Editing an antibody Fv against a DUF4180 domain protein

A histidine sits in a loop just past a helix, with a valine and a methionine on one side and an arginine on the other. It marks the site studied here on the target, a DUF4180 domain-containing protein from Alteromonadaceae. Nothing was measured: every structure and outcome below is a computed prediction.

Target sequence: MSKKAFPAHGNLKLSVEGPLLIIKGSGPANLEMVQEYQRQVIGFREQIMHAPWASLVLLSGTPLMSLEAKLALMQTIKQAKVMHLRATAIVLIDVEFAEIVESFWKDIYQDLGVNYVFFATDAEARLWLQSLLSNETSSRPVREHD

Starting Fv: VH: QVQLQESGPGLVKPSETLSLTCTVSGFSGGIQYFHWVRQAPGKGLEWLGVIDNDGDTFYNTPFTSRLTISVDTSKNQFSLKLSSVTAADTAVYYCARESRRAFSHWGQGTLVTVSS VL: EIVLTQSPDFQSVTPKEKVTITCRASQSVQKVLHWYQQKPDQSPKLLIKHASELQSGIPSRFSGSGSGTDFTLTINSLEAEDAATYYCQQTFSPSPTFGQGTKLEIK

Backbone model:
Amino acid sequence: MSKKAFPAHGNLKLSVEGPLLIIKGSGPANLEMVQEYQRQVIGFREQIMHAPWASLVLLSGTPLMSLEAKLALMQTIKQAKVMHLRATAIVLIDVEFAEIVESFWKDIYQDLGVNYVFFATDAEARLWLQSLLSNETSSRPVREHD
Amino acid sequence: QVQLQESGPGLVKPSETLSLTCTVSGFSGGIQYFHWVRQAPGKGLEWLGVIDNDGDTFYNTPFTSRLTISVDTSKNQFSLKLSSVTAADTAVYYCARESRRAFSHWGQGTLVTVSS
Amino acid sequence: EIVLTQSPDFQSVTPKEKVTITCRASQSVQKVLHWYQQKPDQSPKLLIKHASELQSGIPSRFSGSGSGTDFTLTINSLEAEDAATYYCQQTFSPSPTFGQGTKLEIK
Repeated sequence: MSKKAFPAHGNLKLSVEGPLLIIKGSGPANLEMVQEYQRQVIGFREQIMHAPWASLVLLSGTPLMSLEAKLALMQTIKQAKVMHLRATAIVLIDVEFAEIVESFWKDIYQDLGVNYVFFATDAEARLWLQSLLSNETSSRPVREHD
Repeated sequence: QVQLQESGPGLVKPSETLSLTCTVSGFSGGIQYFHWVRQAPGKGLEWLGVIDNDGDTFYNTPFTSRLTISVDTSKNQFSLKLSSVTAADTAVYYCARESRRAFSHWGQGTLVTVSS
Repeated sequence: EIVLTQSPDFQSVTPKEKVTITCRASQSVQKVLHWYQQKPDQSPKLLIKHASELQSGIPSRFSGSGSGTDFTLTINSLEAEDAATYYCQQTFSPSPTFGQGTKLEIK
């Protein structure tokens, strides 16, 4: 069977919860799926990227991707880093070949210098992100003469 | 209060590298984003690129092959290098600090002239 | 690239008049549009952020409105010190862009 090509619809789901961008992805990803992610994230820009925010990435199935899809995703994350992204939490949910998948996703975030952590559960990931972002209290200007 | 000051040579020969430094004082904690913007004499504003405290950068597309922005956190300095300059690169160069995506603080600017 | 087109390019105005400057984006920037004032030989100064939020220290005669592609900067009761060039800017995309500028002069 040839490599399964998913329509972007149905294999990717985005939502925003306060300063968190929630990304649910399943199965193998191709360039078209990453391009669909890029289009969808535009709709959340006003809500999220003018202040510190973080991403929660929930992955299932076999979430590997082609080289060109990987490179396209890395460019999107590189842009996010200069648009107030502070951290990424990754949760693998019933993932096949978990060690290979973990190594693949770790390489992406490590190569880009993202502050990232893998968690066993959604709940643990959310606690870490919320704690990290609450320590990112407003960047109040430091008055030179105070 | 955050203050920015550009410094560097005001005259650069064609084909050489333009090199500028933005010194930041009144620095607050947390991650901060600094932009380079230029303005040719009598013309509008042109965004060049951005850098943060961790050294993450993003450049305006026409400049990706010639532009390097870097940070020296020990000196609270951000630098710009633009290689292979021509007369078209003559401009006032500004550094600016971003707050909530708007450029809230600007340096005074420094004129760089590209001439033999 | 998101192109911002300002109107008018130039306007000669009388003190105490109301002045309106427009900025149109080639595609939606939602509300991520800002306005700057630049006086001769000075750096730009932020006036309005996020379409309508007045920057601290800016007189209340300045206001902004708009969303999507059409934005307006308004100066109610112009003062002589407001003679300057005004720029809109979007930072919605990863590559910010500026409008071409609107120069206001005092008659």

Binder residues are labelled HC (heavy chain) or LC (light chain), and unlabelled residues belong to the target. Numbering is sequential along each chain. Every step edits the parent sequence, meaning the best design so far.

At the start, HC Tyr33, HC Val50 and HC Phe58 gather around target Val82. HC Asp56 forms a salt bridge with Lys81, HC Glu98 hydrogen-bonds to His84, and HC Arg101 lies against Met49, His50 and Met83. The light chain covers the area around Ile42 and Glu46 and reaches His50, Gln79 and Met83.

Step 1, LC T91Y, sharply decreases predicted affinity. The threonine only grazes Met83, and with tyrosine the complex cannot be modelled reliably. There may be no room for a large ring here, though no dependable contacts confirm this.

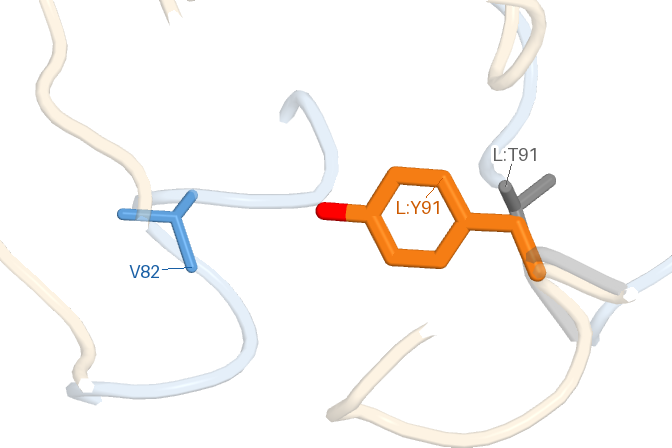
LC T91Y overlaid on the parent's pose near target Val82, with the old side chain gray, the new one orange and the target blue. Throughout, dashed lines are the polar contacts of just the one model drawn; the text counts only contacts that most of the models share.

Step 2, LC V32S, is predicted to bind more tightly. Valine has no stable contact, whereas the serine hydroxyl hydrogen-bonds to Glu46, a likely reason for the gain. Nearby, LC Phe92 trades Arg45 for Glu46, and LC Lys31 loses its packing there. The edit enters the parent sequence.

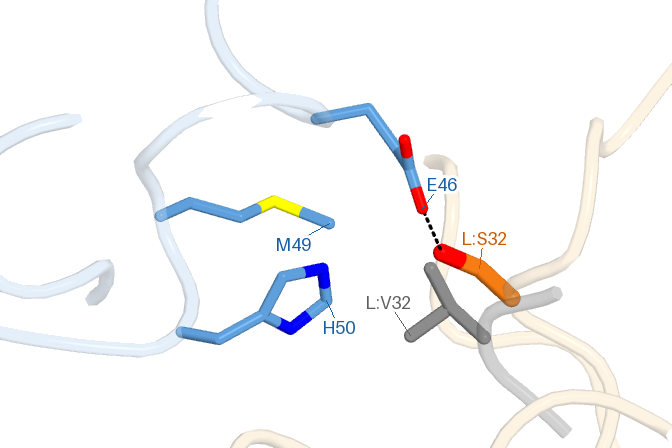
LC V32S with target Glu46, Met49 and His50.

In step 3, HC D52N scores above the parent sequence and is kept. Both side chains merely brush Lys81, and HC Tyr33 loses a hydrogen bond to the His84 backbone, so the contacts do not explain the improvement.

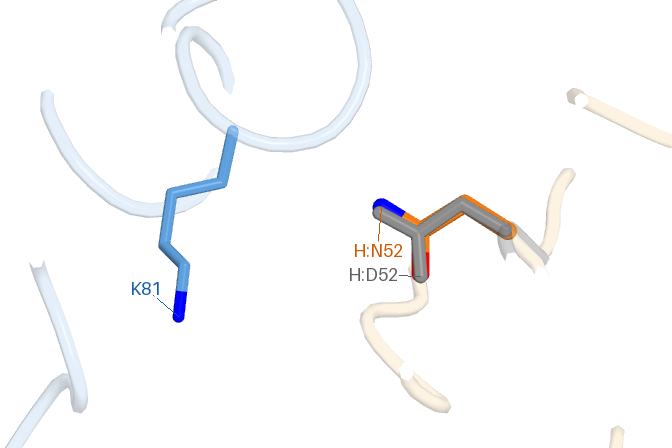
HC D52N beside target Lys81.

Step 4, HC Y33E, gives a far poorer predicted binder. Tyrosine rests against Val82 and His84 and hydrogen-bonds to Arg86. Glutamate touches and hydrogen-bonds to His84 but gives up the others. The ring's broad surface probably matters more than the new polar contact.

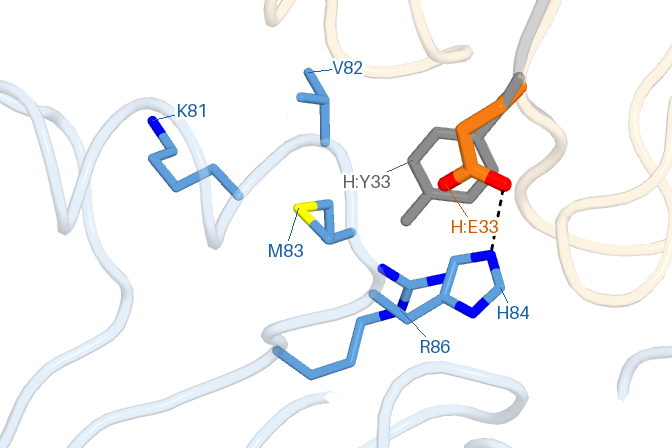
HC Y33E among target Lys81, Val82, Met83, His84 and Arg86.

Step 5, HC D54E, leaves predicted affinity about the same. Neither acid engages the target steadily. Elsewhere, HC Gln32 leaves Pro141 and HC His105 leaves Glu144, at no evident cost. The parent sequence stays.

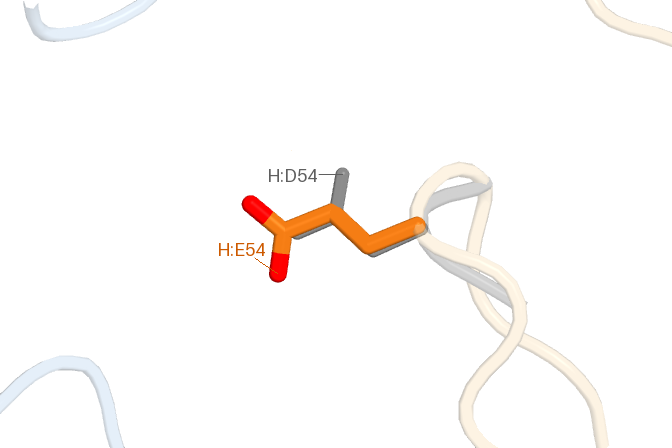
HC D54E, with no target residue near enough to draw.

In step 6, HC F58G scores level with the parent sequence and is not adopted. Phenylalanine lies against Gln79 and Val82, while glycine hardly reaches Val82, and the same Pro141 and Glu144 contacts lapse. A large side chain can apparently touch the target and contribute little.

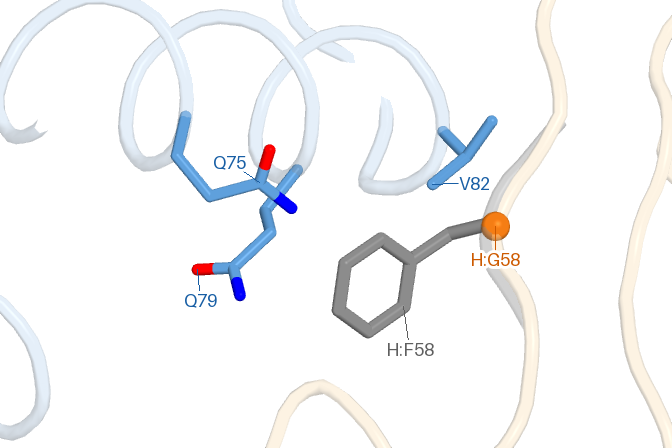
HC F58G with target Gln75, Gln79 and Val82.

Step 7 combines HC I31V + HC D54E + HC S104A + LC E53T, and predicted affinity increases. HC Val31 preserves the packing against Arg86, and HC Glu54 now forms a salt bridge with that arginine. HC Ala104 gives up serine's hydrogen bond to Glu144, LC Thr53 comes just within reach of Asp146, and the packing at Pro141 and Glu144 drops away again. The salt bridge is a plausible cause, but HC D54E alone was neutral, so no single edit can take the credit. All four are carried forward.

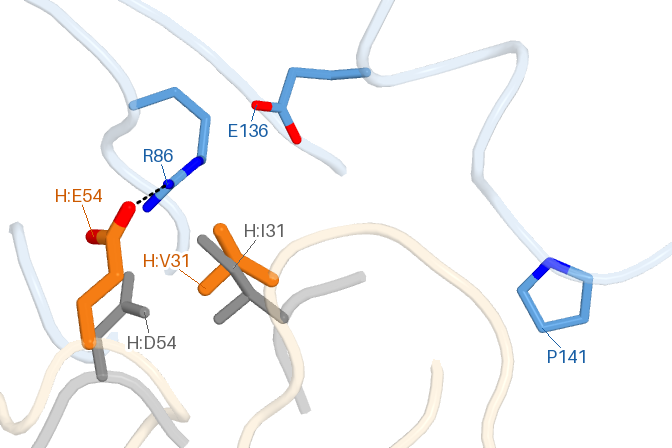
HC I31V + HC D54E with target Arg86, Glu136 and Pro141.

Step 8, HC G29P + HC V31I + HC R100G + LC Q55E, is expected to have little effect on affinity. HC Pro29 meets Arg140, HC Ile31 stays on Arg86, and LC Glu55 loses a faint contact with His145. Removing HC Arg100 sacrifices packing on His50 and a salt bridge to Asp146, but takes a positive charge away from Arg140, and the glycine backbone hydrogen-bonds to His50. The binder shifts and the HC Glu54 salt bridge breaks. Gains and losses may cancel, and the set is left behind.

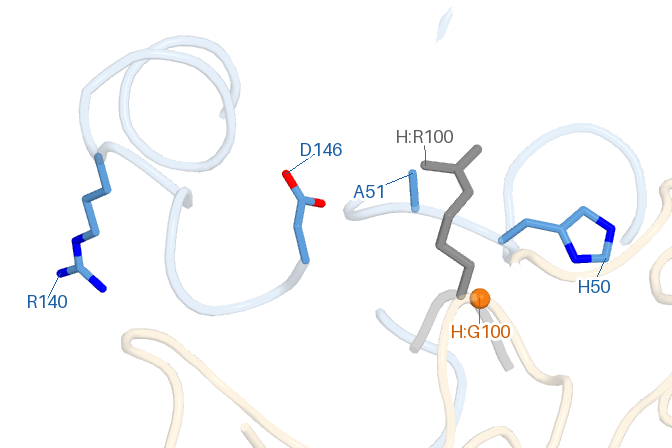
HC R100G with target His50, Ala51, Arg140 and Asp146.

Step 9 makes HC G29P alone, with predicted affinity essentially unchanged. A glancing contact with Ser139 becomes an equally faint one with Arg140, and the parent sequence keeps its glycine.

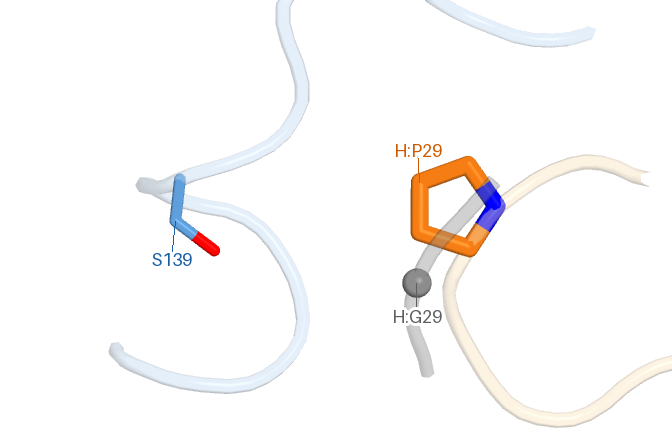
HC G29P near target Ser139.

Step 10, HC G29S + HC V31I + HC N52F + HC E98D, is predicted to bind more weakly. HC Ser29 hydrogen-bonds to the Ser139 backbone, HC Ile31 remains on Arg86, HC Phe52 settles against Lys81 and Val82, and backbone hydrogen bonds appear elsewhere. However, the shorter HC Asp98 loses the hydrogen bond to His84. Also gone are HC Val50's packing on Val82, HC Asp56's packing on Lys81 and the salt bridge to Arg86. The new ring may displace its neighbours, though its effect cannot be separated from the other edits.

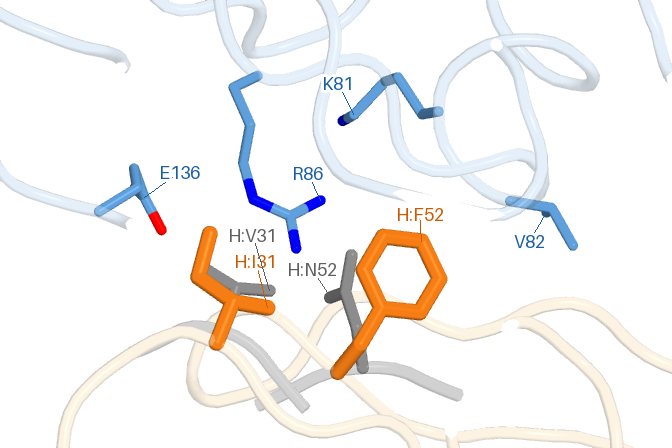
HC V31I + HC N52F with target Lys81, Val82, Arg86 and Glu136.

In step 11, HC D56E + LC K31F + LC T53H + LC L54R scores far below the parent sequence. HC Glu56 retains both packing and salt bridge with Lys81. LC Phe31 skims Glu46 as lysine did, while LC His53 and LC Arg54 lose only marginal contacts with Asp146 and His145. These small differences leave the large drop unexplained.

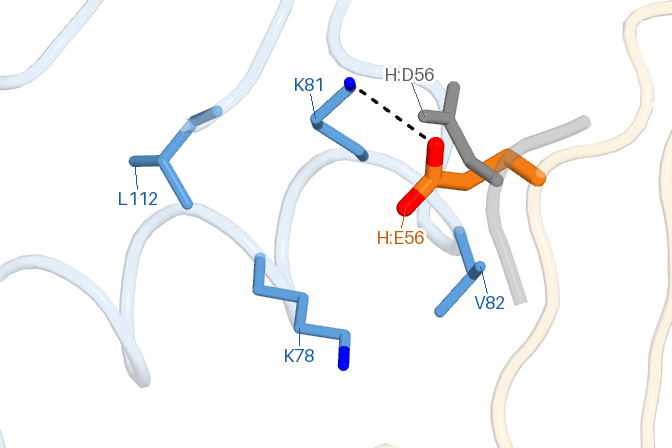
HC D56E with target Lys78, Lys81, Val82 and Leu112.

Step 12, HC R101Q, is expected to reduce affinity greatly. Glutamine still lies against Met49 and His50, and even hydrogen-bonds to His50, but no longer reaches Met83. Arginine makes no salt bridge here, so its value may lie in a side chain long enough to span both methionines.

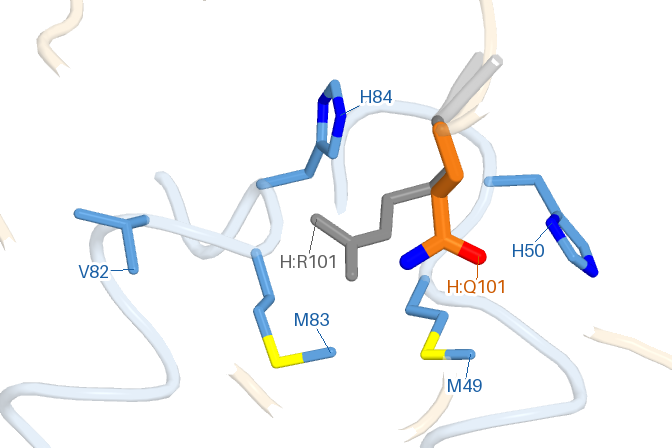
HC R101Q among target Met49, His50, Val82, Met83 and His84.

Step 13, HC Q32E, yields an equivalent predicted binder and is not retained. Neither residue holds a contact in this background, so the added charge seems to have no partner.

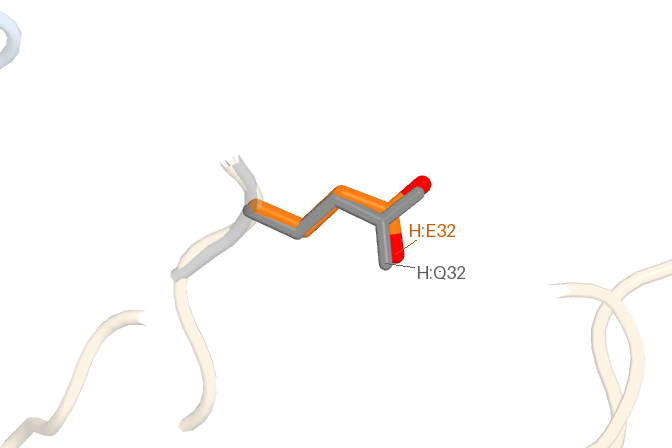
HC Q32E, with no target residue within drawing range.

Step 14, HC G29P + HC N53T + HC F58G + HC S99Y, produces a better predicted binder. HC Tyr99 lies along Arg143 and Glu144, where serine had no lasting contact. HC Pro29 rests on Arg140, HC Thr53 remains out of contact, and HC Gly58 sheds the ring's packing. More of the target's C-terminal tail is engaged too: HC Gln32 meets Val142, HC Arg97 hydrogen-bonds to the Arg143 backbone, and LC Lys49 forms a salt bridge with Glu144. The proline and glycine edits were each neutral alone, which hints at tyrosine without isolating it. All four join the parent sequence.

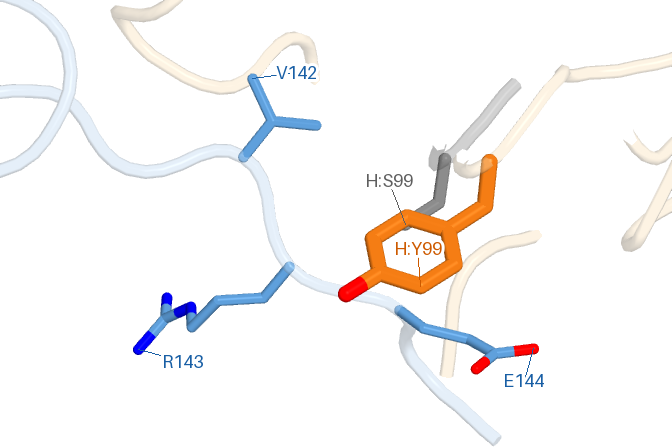
HC S99Y with target Val142, Arg143 and Glu144.

With step 15, HC V31R + HC Y99S + LC P94V + LC P96S, predicted affinity decreases. HC Arg31 still touches Arg86 but brings like charges together, and the HC Glu54 salt bridge disappears. HC Ser99 surrenders tyrosine's packing, while HC Gln32 and LC Gln55 lose their holds on Val142 and Glu144. LC Val94 adds Val82 to proline's contacts, LC Ser96 stays clear of the target, and the LC backbone gains hydrogen bonds to Glu46. Repulsion and a looser tail plausibly outweigh those additions.

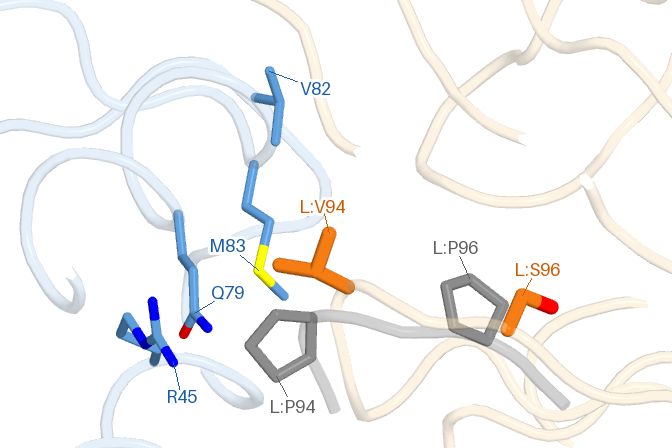
LC P94V + LC P96S with target Arg45, Gln79, Val82 and Met83.

Step 16, HC D56I, is predicted to bind much more weakly. Isoleucine still touches Lys81 but cannot pair with its charge. The binder shifts, gaining contacts with Arg45, His50 and the Lys81 backbone, while HC Asn52 and HC Arg97 lose their hydrogen bonds and HC Gln32 leaves Val142. The salt bridge probably helps hold the Fv in position.

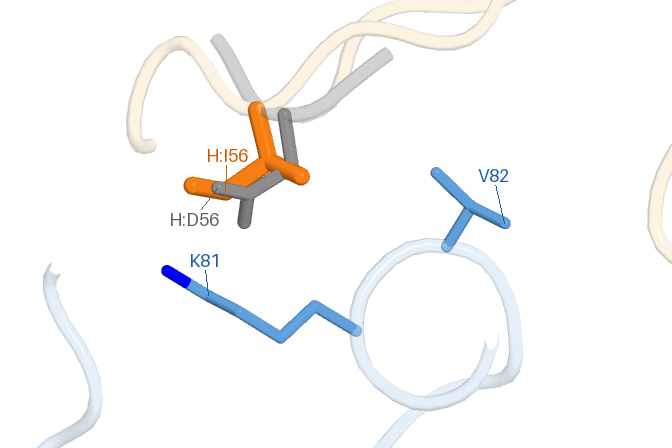
HC D56I beside target Lys81 and Val82.

The best design is the one from step 14, a far better predicted binder than the start, with a confidently modelled interface. It carries HC G29P + I31V + D52N + N53T + D54E + F58G + S99Y + S104A and LC V32S + E53T.

Final Fv: VH: QVQLQESGPGLVKPSETLSLTCTVSGFSPGVQYFHWVRQAPGKGLEWLGVINTEGDTGYNTPFTSRLTISVDTSKNQFSLKLSSVTAADTAVYYCAREYRRAFAHWGQGTLVTVSS VL: EIVLTQSPDFQSVTPKEKVTITCRASQSVQKSLHWYQQKPDQSPKLLIKHASTLQSGIPSRFSGSGSGTDFTLTINSLEAEDAATYYCQQTFSPSPTFGQGTKLEIK

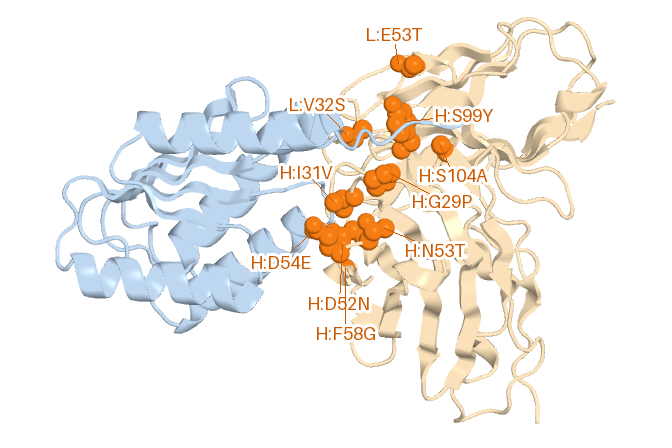
The final complex, with the target pale blue, the binder pale orange and side chains that differ from the start as orange spheres.

Against this target, the predictions most clearly favor an aromatic ring at HC 33 over Val82 and His84, an aspartate at HC 56 paired with Lys81, and a long arginine at HC 101 across Met49, His50 and Met83. Single edits also support a small hydrogen-bond donor at LC 32 for Glu46, and asparagine at HC 52, which in the final model bonds to the Lys81 backbone. With less certainty, since the evidence comes from combined edits, they favor a small hydrophobic residue at HC 31 and glutamate at HC 54 beside Arg86, glutamate at HC 98 reaching His84, and tyrosine at HC 99 along the tail. The ring at HC 58 appears dispensable. The predictions argue against a bulky ring at LC 91 and, more tentatively, against one at HC 52 or a positive charge next to Arg86. They also disfavor trading the broad packing of HC Tyr33 or HC Arg101 for a new hydrogen bond.